# Building a minibinder against a chagasin-domain protein

The target is a proteinase inhibitor I42 chagasin domain-containing protein from Pseudomonadota.

Target sequence: MDSPSLSIRSTASKRELVFSQRQDERFHVELKGFEVSASTDVWAYTDAAGLNNLFQELGSLDKPWQGDRSWGAIEGDFSLSATCTSLGSVTFRVKIRGAQGAPEEWEVSAGLVIEFGQLEQIARSSNAFFCT

Starting minibinder: GKRRFKARVYYRDDGRNKMIEREADSLNIRELPGAYEVDIQFTIPSSVTFFVLRLYDENNGGKRVAKLPVEIPAPSSSSSKRTIKVRVRVKKQ

Here is the predicted structure of the unmutated complex.
Amino acid sequence: MDSPSLSIRSTASKRELVFSQRQDERFHVELKGFEVSASTDVWAYTDAAGLNNLFQELGSLDKPWQGDRSWGAIEGDFSLSATCTSLGSVTFRVKIRGAQGAPEEWEVSAGLVIEFGQLEQIARSSNAFFCT
Amino acid sequence: GKRRFKARVYYRDDGRNKMIEREADSLNIRELPGAYEVDIQFTIPSSVTFFVLRLYDENNGGKRVAKLPVEIPAPSSSSSKRTIKVRVRVKKQ
Repeated sequence: MDSPSLSIRSTASKRELVFSQRQDERFHVELKGFEVSASTDVWAYTDAAGLNNLFQELGSLDKPWQGDRSWGAIEGDFSLSATCTSLGSVTFRVKIRGAQGAPEEWEVSAGLVIEFGQLEQIARSSNAFFCT
Repeated sequence: GKRRFKARVYYRDDGRNKMIEREADSLNIRELPGAYEVDIQFTIPSSVTFFVLRLYDENNGGKRVAKLPVEIPAPSSSSSKRTIKVRVRVKKQ
């Protein structure tokens, strides 16, 4: 069996956000498929459930929301912020950083668009990825 | 020159939605046979019970030479902030 993964695909482009290689409090994250690519390994420490909790919260909403709903690894290697228009267009703002504190430090920030109605399936896939 | 390190502290504000990244308030470096002893001081909200400390060697391309997840007990004080002191030993190479 292939290792489980969680993939979120944009409805507006070929951009894809992929989580893989989950082990204990760690996972790999990759942004790819449209103009920019970045990846990093994430150690969530004491907040290992935090990203899944965000996806469960989003998937439980019955209507578009106002403001940001977000999660980030404590060291800032990865973060995800979700906003939603009144018409149900959801934007995930993805940030990935590497080489922090070194001269070759880098950061990628990009939006990934999905529809509100996809949040329930994303929550199910997230639960399968993080809770197995 | 003198040996220089940079320390960054990472902690989560109570709200989960606020990851804080700060430079340490001060560093005191003592050279020992085979190592450097780095005393790192910083101030954080008293509600913080877990942080990660990263130490970088500025004389070696900014290479990260230590990463320490640290759990601390809640303070008995009513102060909104507390000062934390951490000692890190870095081998010479």

Every structure and every verdict on binding here is computed, reflecting predicted interface quality with no experiment behind it.

## Strand 2 of the binder, beside G72

The first candidate carries two mutations, M19N and I84E. In the starting design, M19 on binder strand 2 rests against the target's G72, while I84 on strand 7 has no steady contact with the target. The pair is predicted to be beneficial for binding, and both mutations are carried forward into the working design. N19 now hydrogen-bonds to the backbone of the target's G72 and A73, while E84 still touches nothing steadily. The binder's R12 gives up its contacts with D47 and G72, so the predicted gain comes despite a loss nearby. A polar side chain probably suits exposed backbone better than methionine does, but the two mutations are not separated.

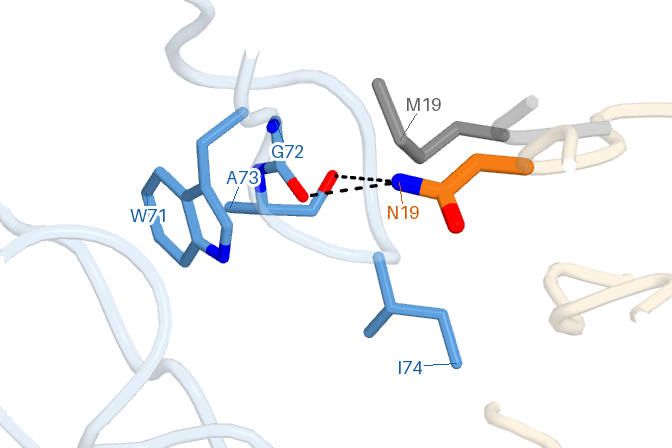
Close-up of M19N, with the old side chain in gray, the new one in orange and the target's W71, G72, A73 and I74 in blue. Throughout, dashed lines are the polar contacts of just the one model drawn; the text goes by what most predictions agree on, which may be fewer bonds.

## Position 50, against Y45, T46 and I74

The next candidate is F50R. F50 sits on binder strand 5, its ring against the target's Y45, T46 and I74. Following F50R, the modelled complex is less stable, and the working design keeps its phenylalanine. R50 stays against T46 and hydrogen-bonds to that residue's backbone, but it leaves Y45 and I74. New contacts appear elsewhere, from N19 to I74 and from the backbone of V70 to Y45, without making up the difference. The likely reason is that a charged side chain replaces an aromatic one on a largely nonpolar patch.

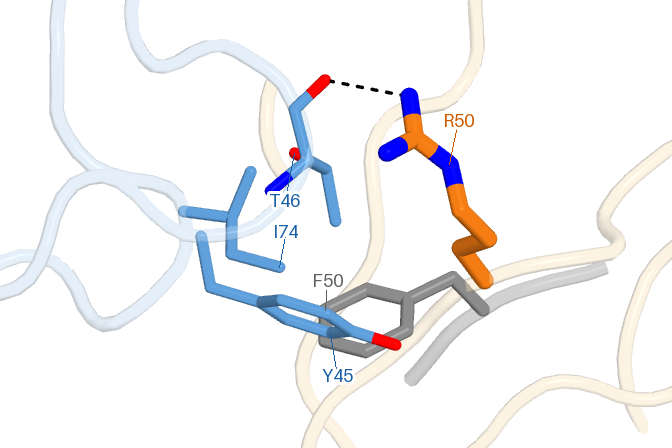
Close-up of F50R with the target's Y45, T46 and I74.

F50E and R54Y come together in the following candidate. F50 makes the contacts just described; R54, also on strand 5, lies against the target's E75 and forms salt bridges with E75 and D77. The double variant is predicted to show much weaker binding than the working design, which stays unchanged. Neither new side chain can be placed reliably in the model, so there are no contacts to interpret. Putting a negative charge where the phenylalanine ring sat may be part of the problem, but the share owed to R54Y is unknown.

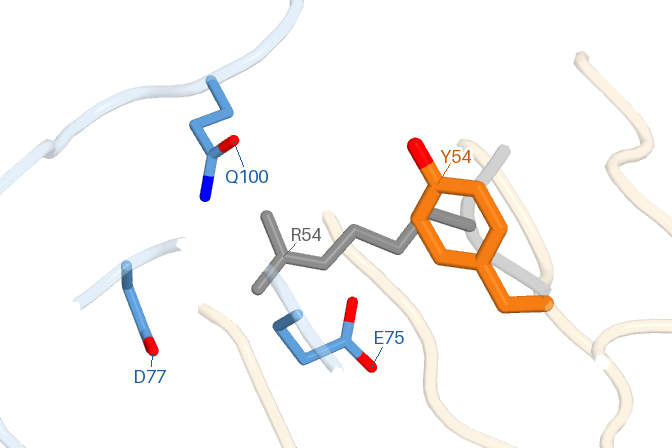
Close-up of R54Y with the target's E75, D77 and Q100.

Another candidate pairs E21D with F50M. E21, on strand 2, forms a salt bridge with the target's R97, and F50 covers Y45, T46 and I74. Incorporating both is predicted to reduce affinity sharply, and neither is kept. D21 still holds its salt bridge with R97. M50 remains against Y45 and T46 but no longer reaches I74. Losing the aromatic ring at position 50 may matter, although this pair alone cannot assign the blame.

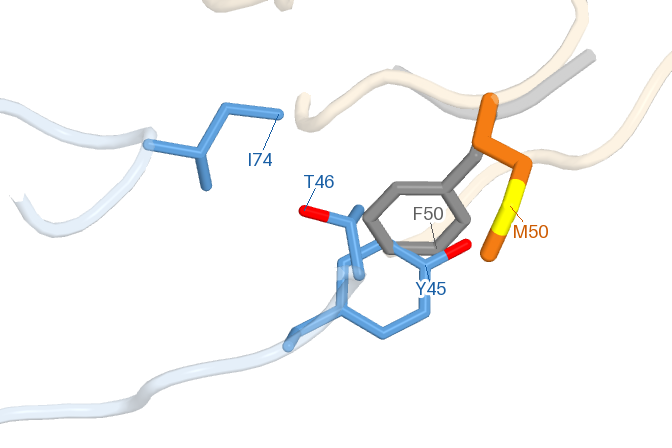
Close-up of F50M with the target's Y45, T46 and I74.

F50M returns, this time with K67D. K67, on strand 6, lies along the target's E75 and forms a salt bridge with it. For F50M with K67D, the prediction is weaker affinity for the target, and the working design stands. M50 again loses I74. D67 moves against W43 but places its negative charge near that of E75, a probable reason for the predicted loss. N19 gains a contact with I74 and V52 one with W43, yet the computed balance is still unfavorable.

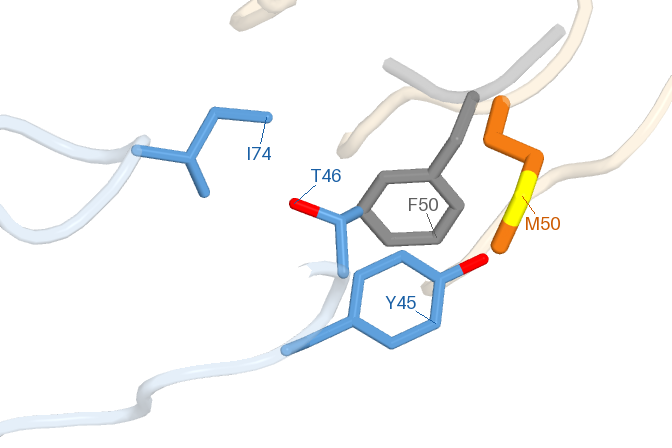
Close-up of F50M, here paired with K67D, with the target's Y45, T46 and I74.

## Position 67, between W43 and E75

K67R is tried alone, starting from the lysine that pairs with the target's E75. It is likely, by prediction, to be beneficial relative to the working design, so R67 is carried forward. The arginine keeps the salt bridge with E75, adds one with D77, lies against W43 and hydrogen-bonds to Y45. Both residues are positively charged, so the advantage probably comes from arginine's larger, flatter head group, which can meet acidic and aromatic neighbors at once.

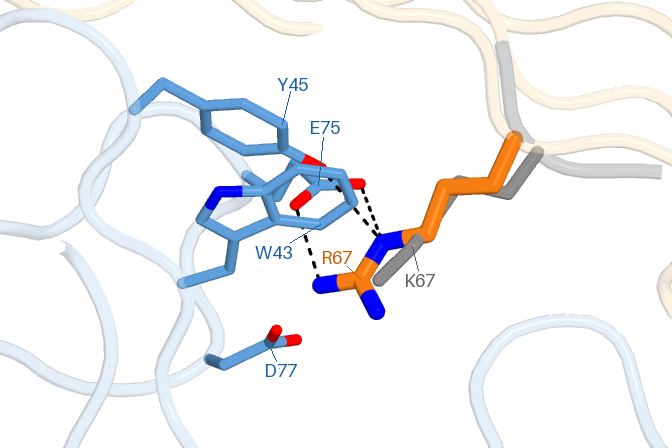
Close-up of K67R with the target's W43, Y45, E75 and D77.

## Position 69, beside W43 and Y45

P69L changes a proline further along strand 6, which in the working design rests against the target's W43 and Y45. Following P69L, the complex is predicted to be less stable, and the proline stays. L69 keeps Y45 but leaves W43. Elsewhere, N19 loses its hydrogen bond to the backbone of A73, while the binder's R8 gains a salt bridge with E105. Leucine is no less greasy than proline, so polarity is not the issue, and these mixed changes do not settle the cause.

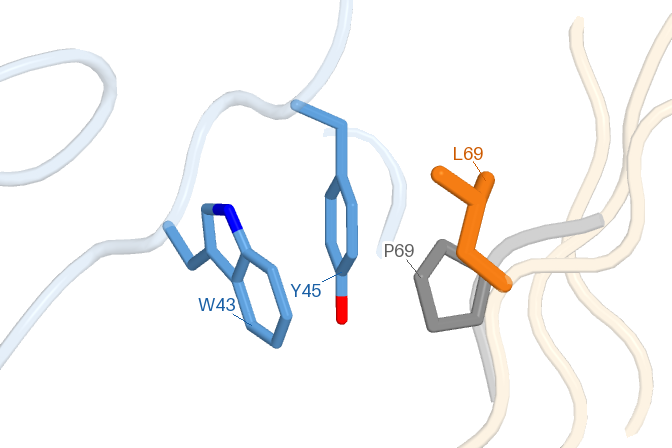
Close-up of P69L with the target's W43 and Y45.

## Position 67 again, with its neighbors

G62I and R67Y form the next candidate. G62, on strand 6, makes only slight contact with the target's G101 and A102; R67 engages W43, Y45, E75 and D77. The variant is expected to show weaker predicted binding than the working design, and both original residues remain. I62 does gain surface, against A102 and P103. Y67, however, touches only E75, without a salt bridge. Losing the positive charge beside two acidic residues is a reasonable explanation, though the effect of G62I is not isolated.

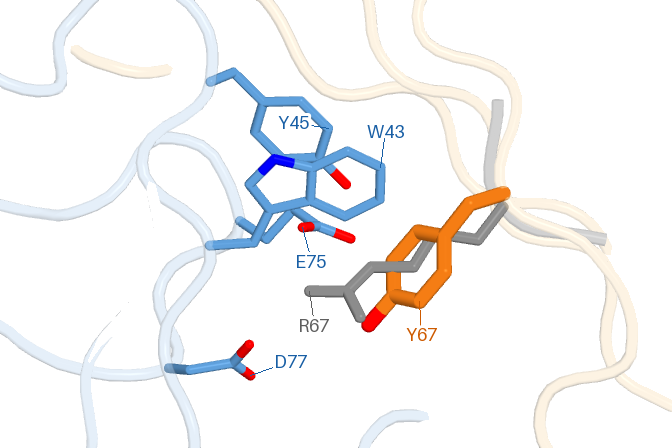
Close-up of R67Y with the target's W43, Y45, E75 and D77.

R67E then reverses the charge at this position, replacing an arginine that is bonded to Y45, E75 and D77 and lies against W43. Incorporating it is expected to reduce affinity by a large margin, and R67 is retained. E67 finds a salt bridge with the target's R26 and still lies against W43 and E75. It also sets one negative charge beside another at E75, and that repulsion probably outweighs the new pairing.

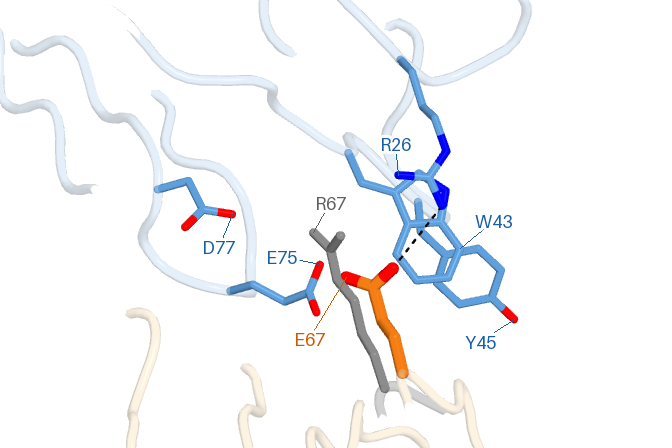
Close-up of R67E with the target's R26, W43, Y45, E75 and D77.

R67M removes the charge but keeps a long side chain in place of the same arginine. For R67M, the model predicts much weaker affinity for the target, and the working design is unchanged. M67 still covers W43, but the hydrogen bond to Y45 and both salt bridges are gone. R8 gains a salt bridge with E105 while sitting close to the like-charged R97. Contact with W43 therefore seems insufficient without the positive charge.

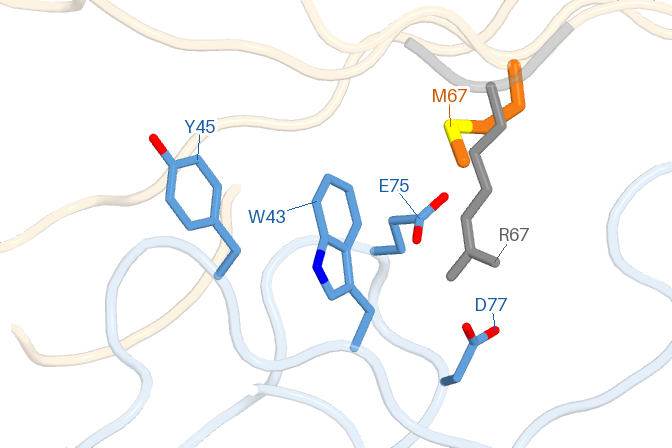
Close-up of R67M with the target's W43, Y45, E75 and D77.

## Strand 2, from R97 to G72

E21D now stands alone, shortening the acid that forms a salt bridge with the target's R97. It is likely neutral for binding, by prediction, and the working design keeps E21. D21 has only slight contact with R97, so this salt bridge may contribute little by itself. The result also hints that F50M accounts for much of the loss when the two were paired, though that pair was built with K67 rather than R67.

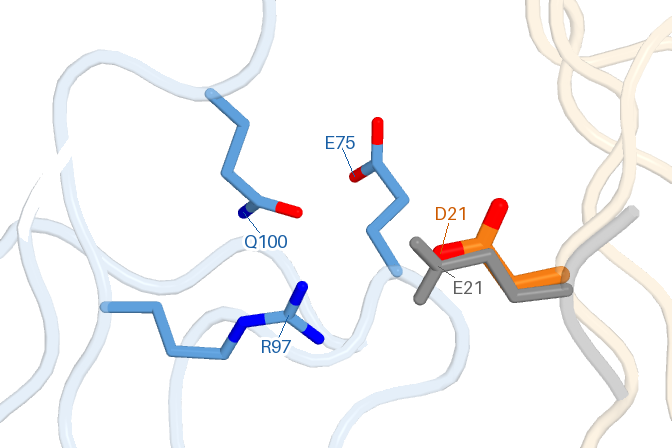
Close-up of E21D with the target's E75, R97 and Q100.

N19D alters the asparagine that hydrogen-bonds to the backbone of the target's G72 and A73. Following N19D, the modelled complex is far less stable, and N19 remains. D19 has no reliable placement, so the contacts cannot explain the drop. Since the two side chains are nearly the same size, the added negative charge is the likeliest culprit.

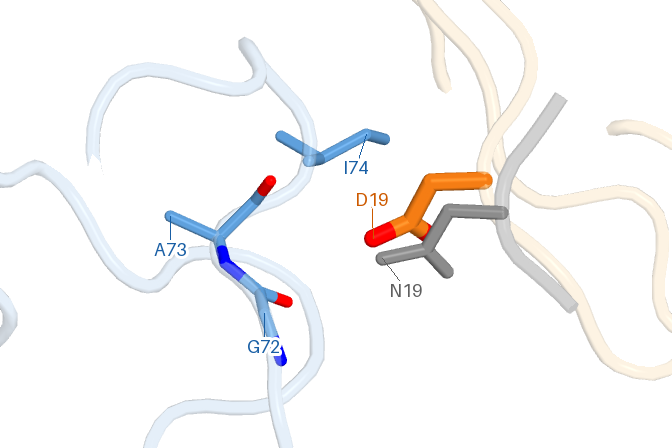
Close-up of N19D with the target's G72, A73 and I74.

E21Q and R67Q are combined next, making neutral both the acid that pairs with R97 and the arginine that pairs with E75 and D77. The variant is predicted to show weaker binding than the working design, which holds. Q21 hydrogen-bonds to R97, and Q67 lies against W43 and E75 with a hydrogen bond to E75. Glutamine keeps polar contacts but not the charge, a likely reason for the loss; the two effects remain entangled.

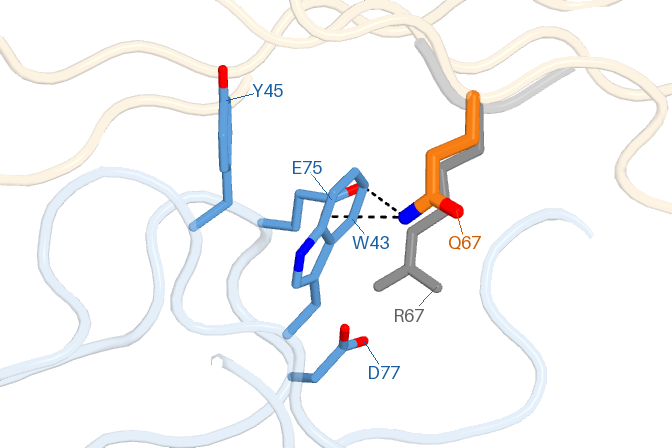
Close-up of R67Q with the target's W43, Y45, E75 and D77.

## Strands 5 and 6, around E75, Q100 and Y45

R54W and R64L make up another candidate. R54 forms salt bridges with the target's E75 and D77, while R64, on strand 6, has no steady contact. Incorporating the pair is predicted to boost affinity, and both mutations join the working design. W54 gives up the salt bridges but hydrogen-bonds to E75 and lies against E75 and Q100. L64 still touches nothing steadily. Nearby, K6 and R8 gain hydrogen bonds to the backbone of G101 and Q100, while P69 leaves W43. The broad aromatic surface of tryptophan may compensate for the lost charge, but R64L's share is unresolved.

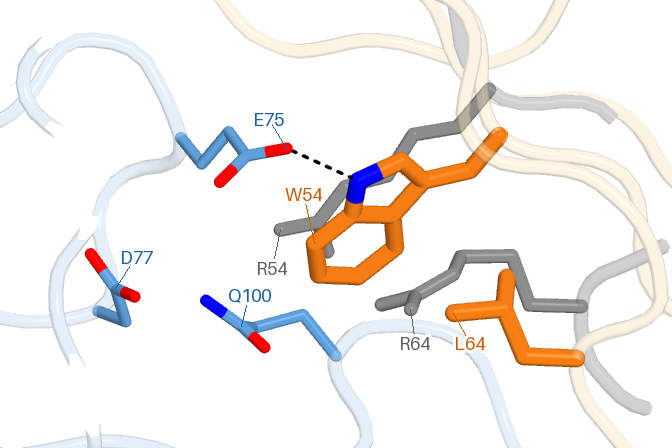
Close-up of R54W and R64L with the target's E75, D77 and Q100.

P69S revisits the proline, which now rests against the target's Y45 only. For P69S, the prediction is weaker affinity for the target, so P69 stays. S69 still touches Y45, but R8 loses its contacts with Q100, and Y56 no longer lies against that residue. Why a change at position 69 should disturb them is not clear from the contacts.

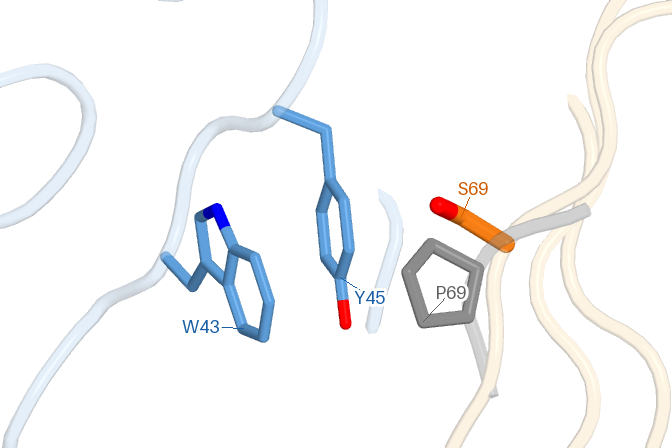
Close-up of P69S with the target's W43 and Y45.

F50M and V52A are then tried together. F50 covers Y45, T46 and I74; V52, on the same strand, lies against Y45 and E75. The pair is likely, by prediction, to be strongly detrimental to binding, and neither is adopted. M50 misses I74 once more, while A52 keeps both of its neighbors with a smaller side chain. R67 trades its hydrogen bond to Y45 for a salt bridge with D77, and P69 regains W43. Reduced nonpolar and aromatic coverage is the probable cause, with the split between the two unknown.

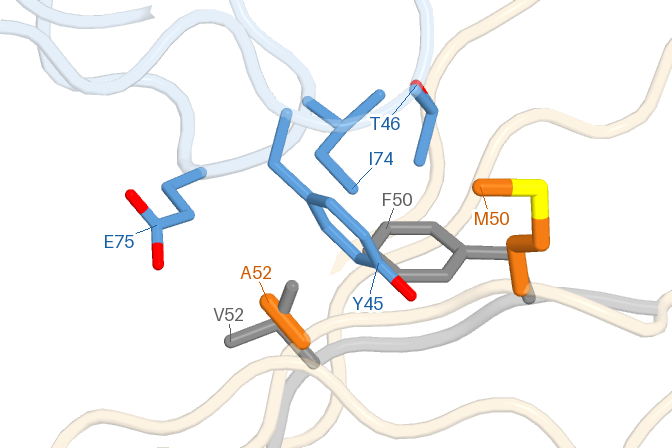
Close-up of F50M and V52A with the target's Y45, T46, I74 and E75.

## The best design

The best design overall is the one completed by R54W and R64L. It carries M19N, I84E, R54W, R64L and K67R, and is predicted to bind far better than the starting design.

Final minibinder: GKRRFKARVYYRDDGRNKNIEREADSLNIRELPGAYEVDIQFTIPSSVTFFVLWLYDENNGGKLVARLPVEIPAPSSSSSKRTEKVRVRVKKQ

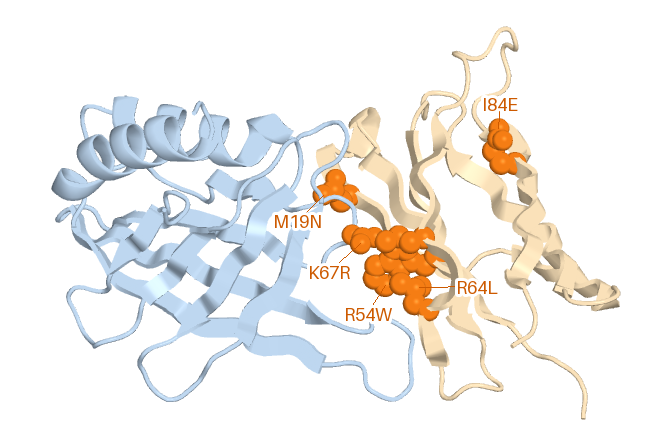
The whole final complex, with the target in pale blue, the binder in pale orange and the side chains that differ from the start as orange spheres.

## What this target wants from a binder

The predictions favor a nonpolar, aromatic residue at position 50, against the target's Y45, T46 and I74. Arginine is predicted to be worse there on its own, as are glutamate and methionine, though those two were tried only in pairs.

Position 67 calls for arginine, whose positive charge faces E75 and D77 while its side chain also meets W43 and Y45. Lysine is weaker in the model, and glutamate and methionine much weaker. Tyrosine, glutamine and aspartate also fare poorly in the predictions, but only in combinations.

At position 19, a neutral polar asparagine suits the backbone of G72 and A73, and aspartate is best avoided. Its predicted advantage over methionine is less certain, because I84E came with it. Position 54 appears to welcome tryptophan beside E75 and Q100, with R64L possibly sharing the credit; tyrosine was tried there only alongside F50E.

Proline is favored at position 69 over both leucine and serine, for reasons the contacts leave open. Position 21 can hold either acid opposite R97 with little predicted difference. Valine at 52 and glycine at 62 are sensible to keep, though their replacements were never tested alone. Above all, the predictions advise against placing negative charge close to E75.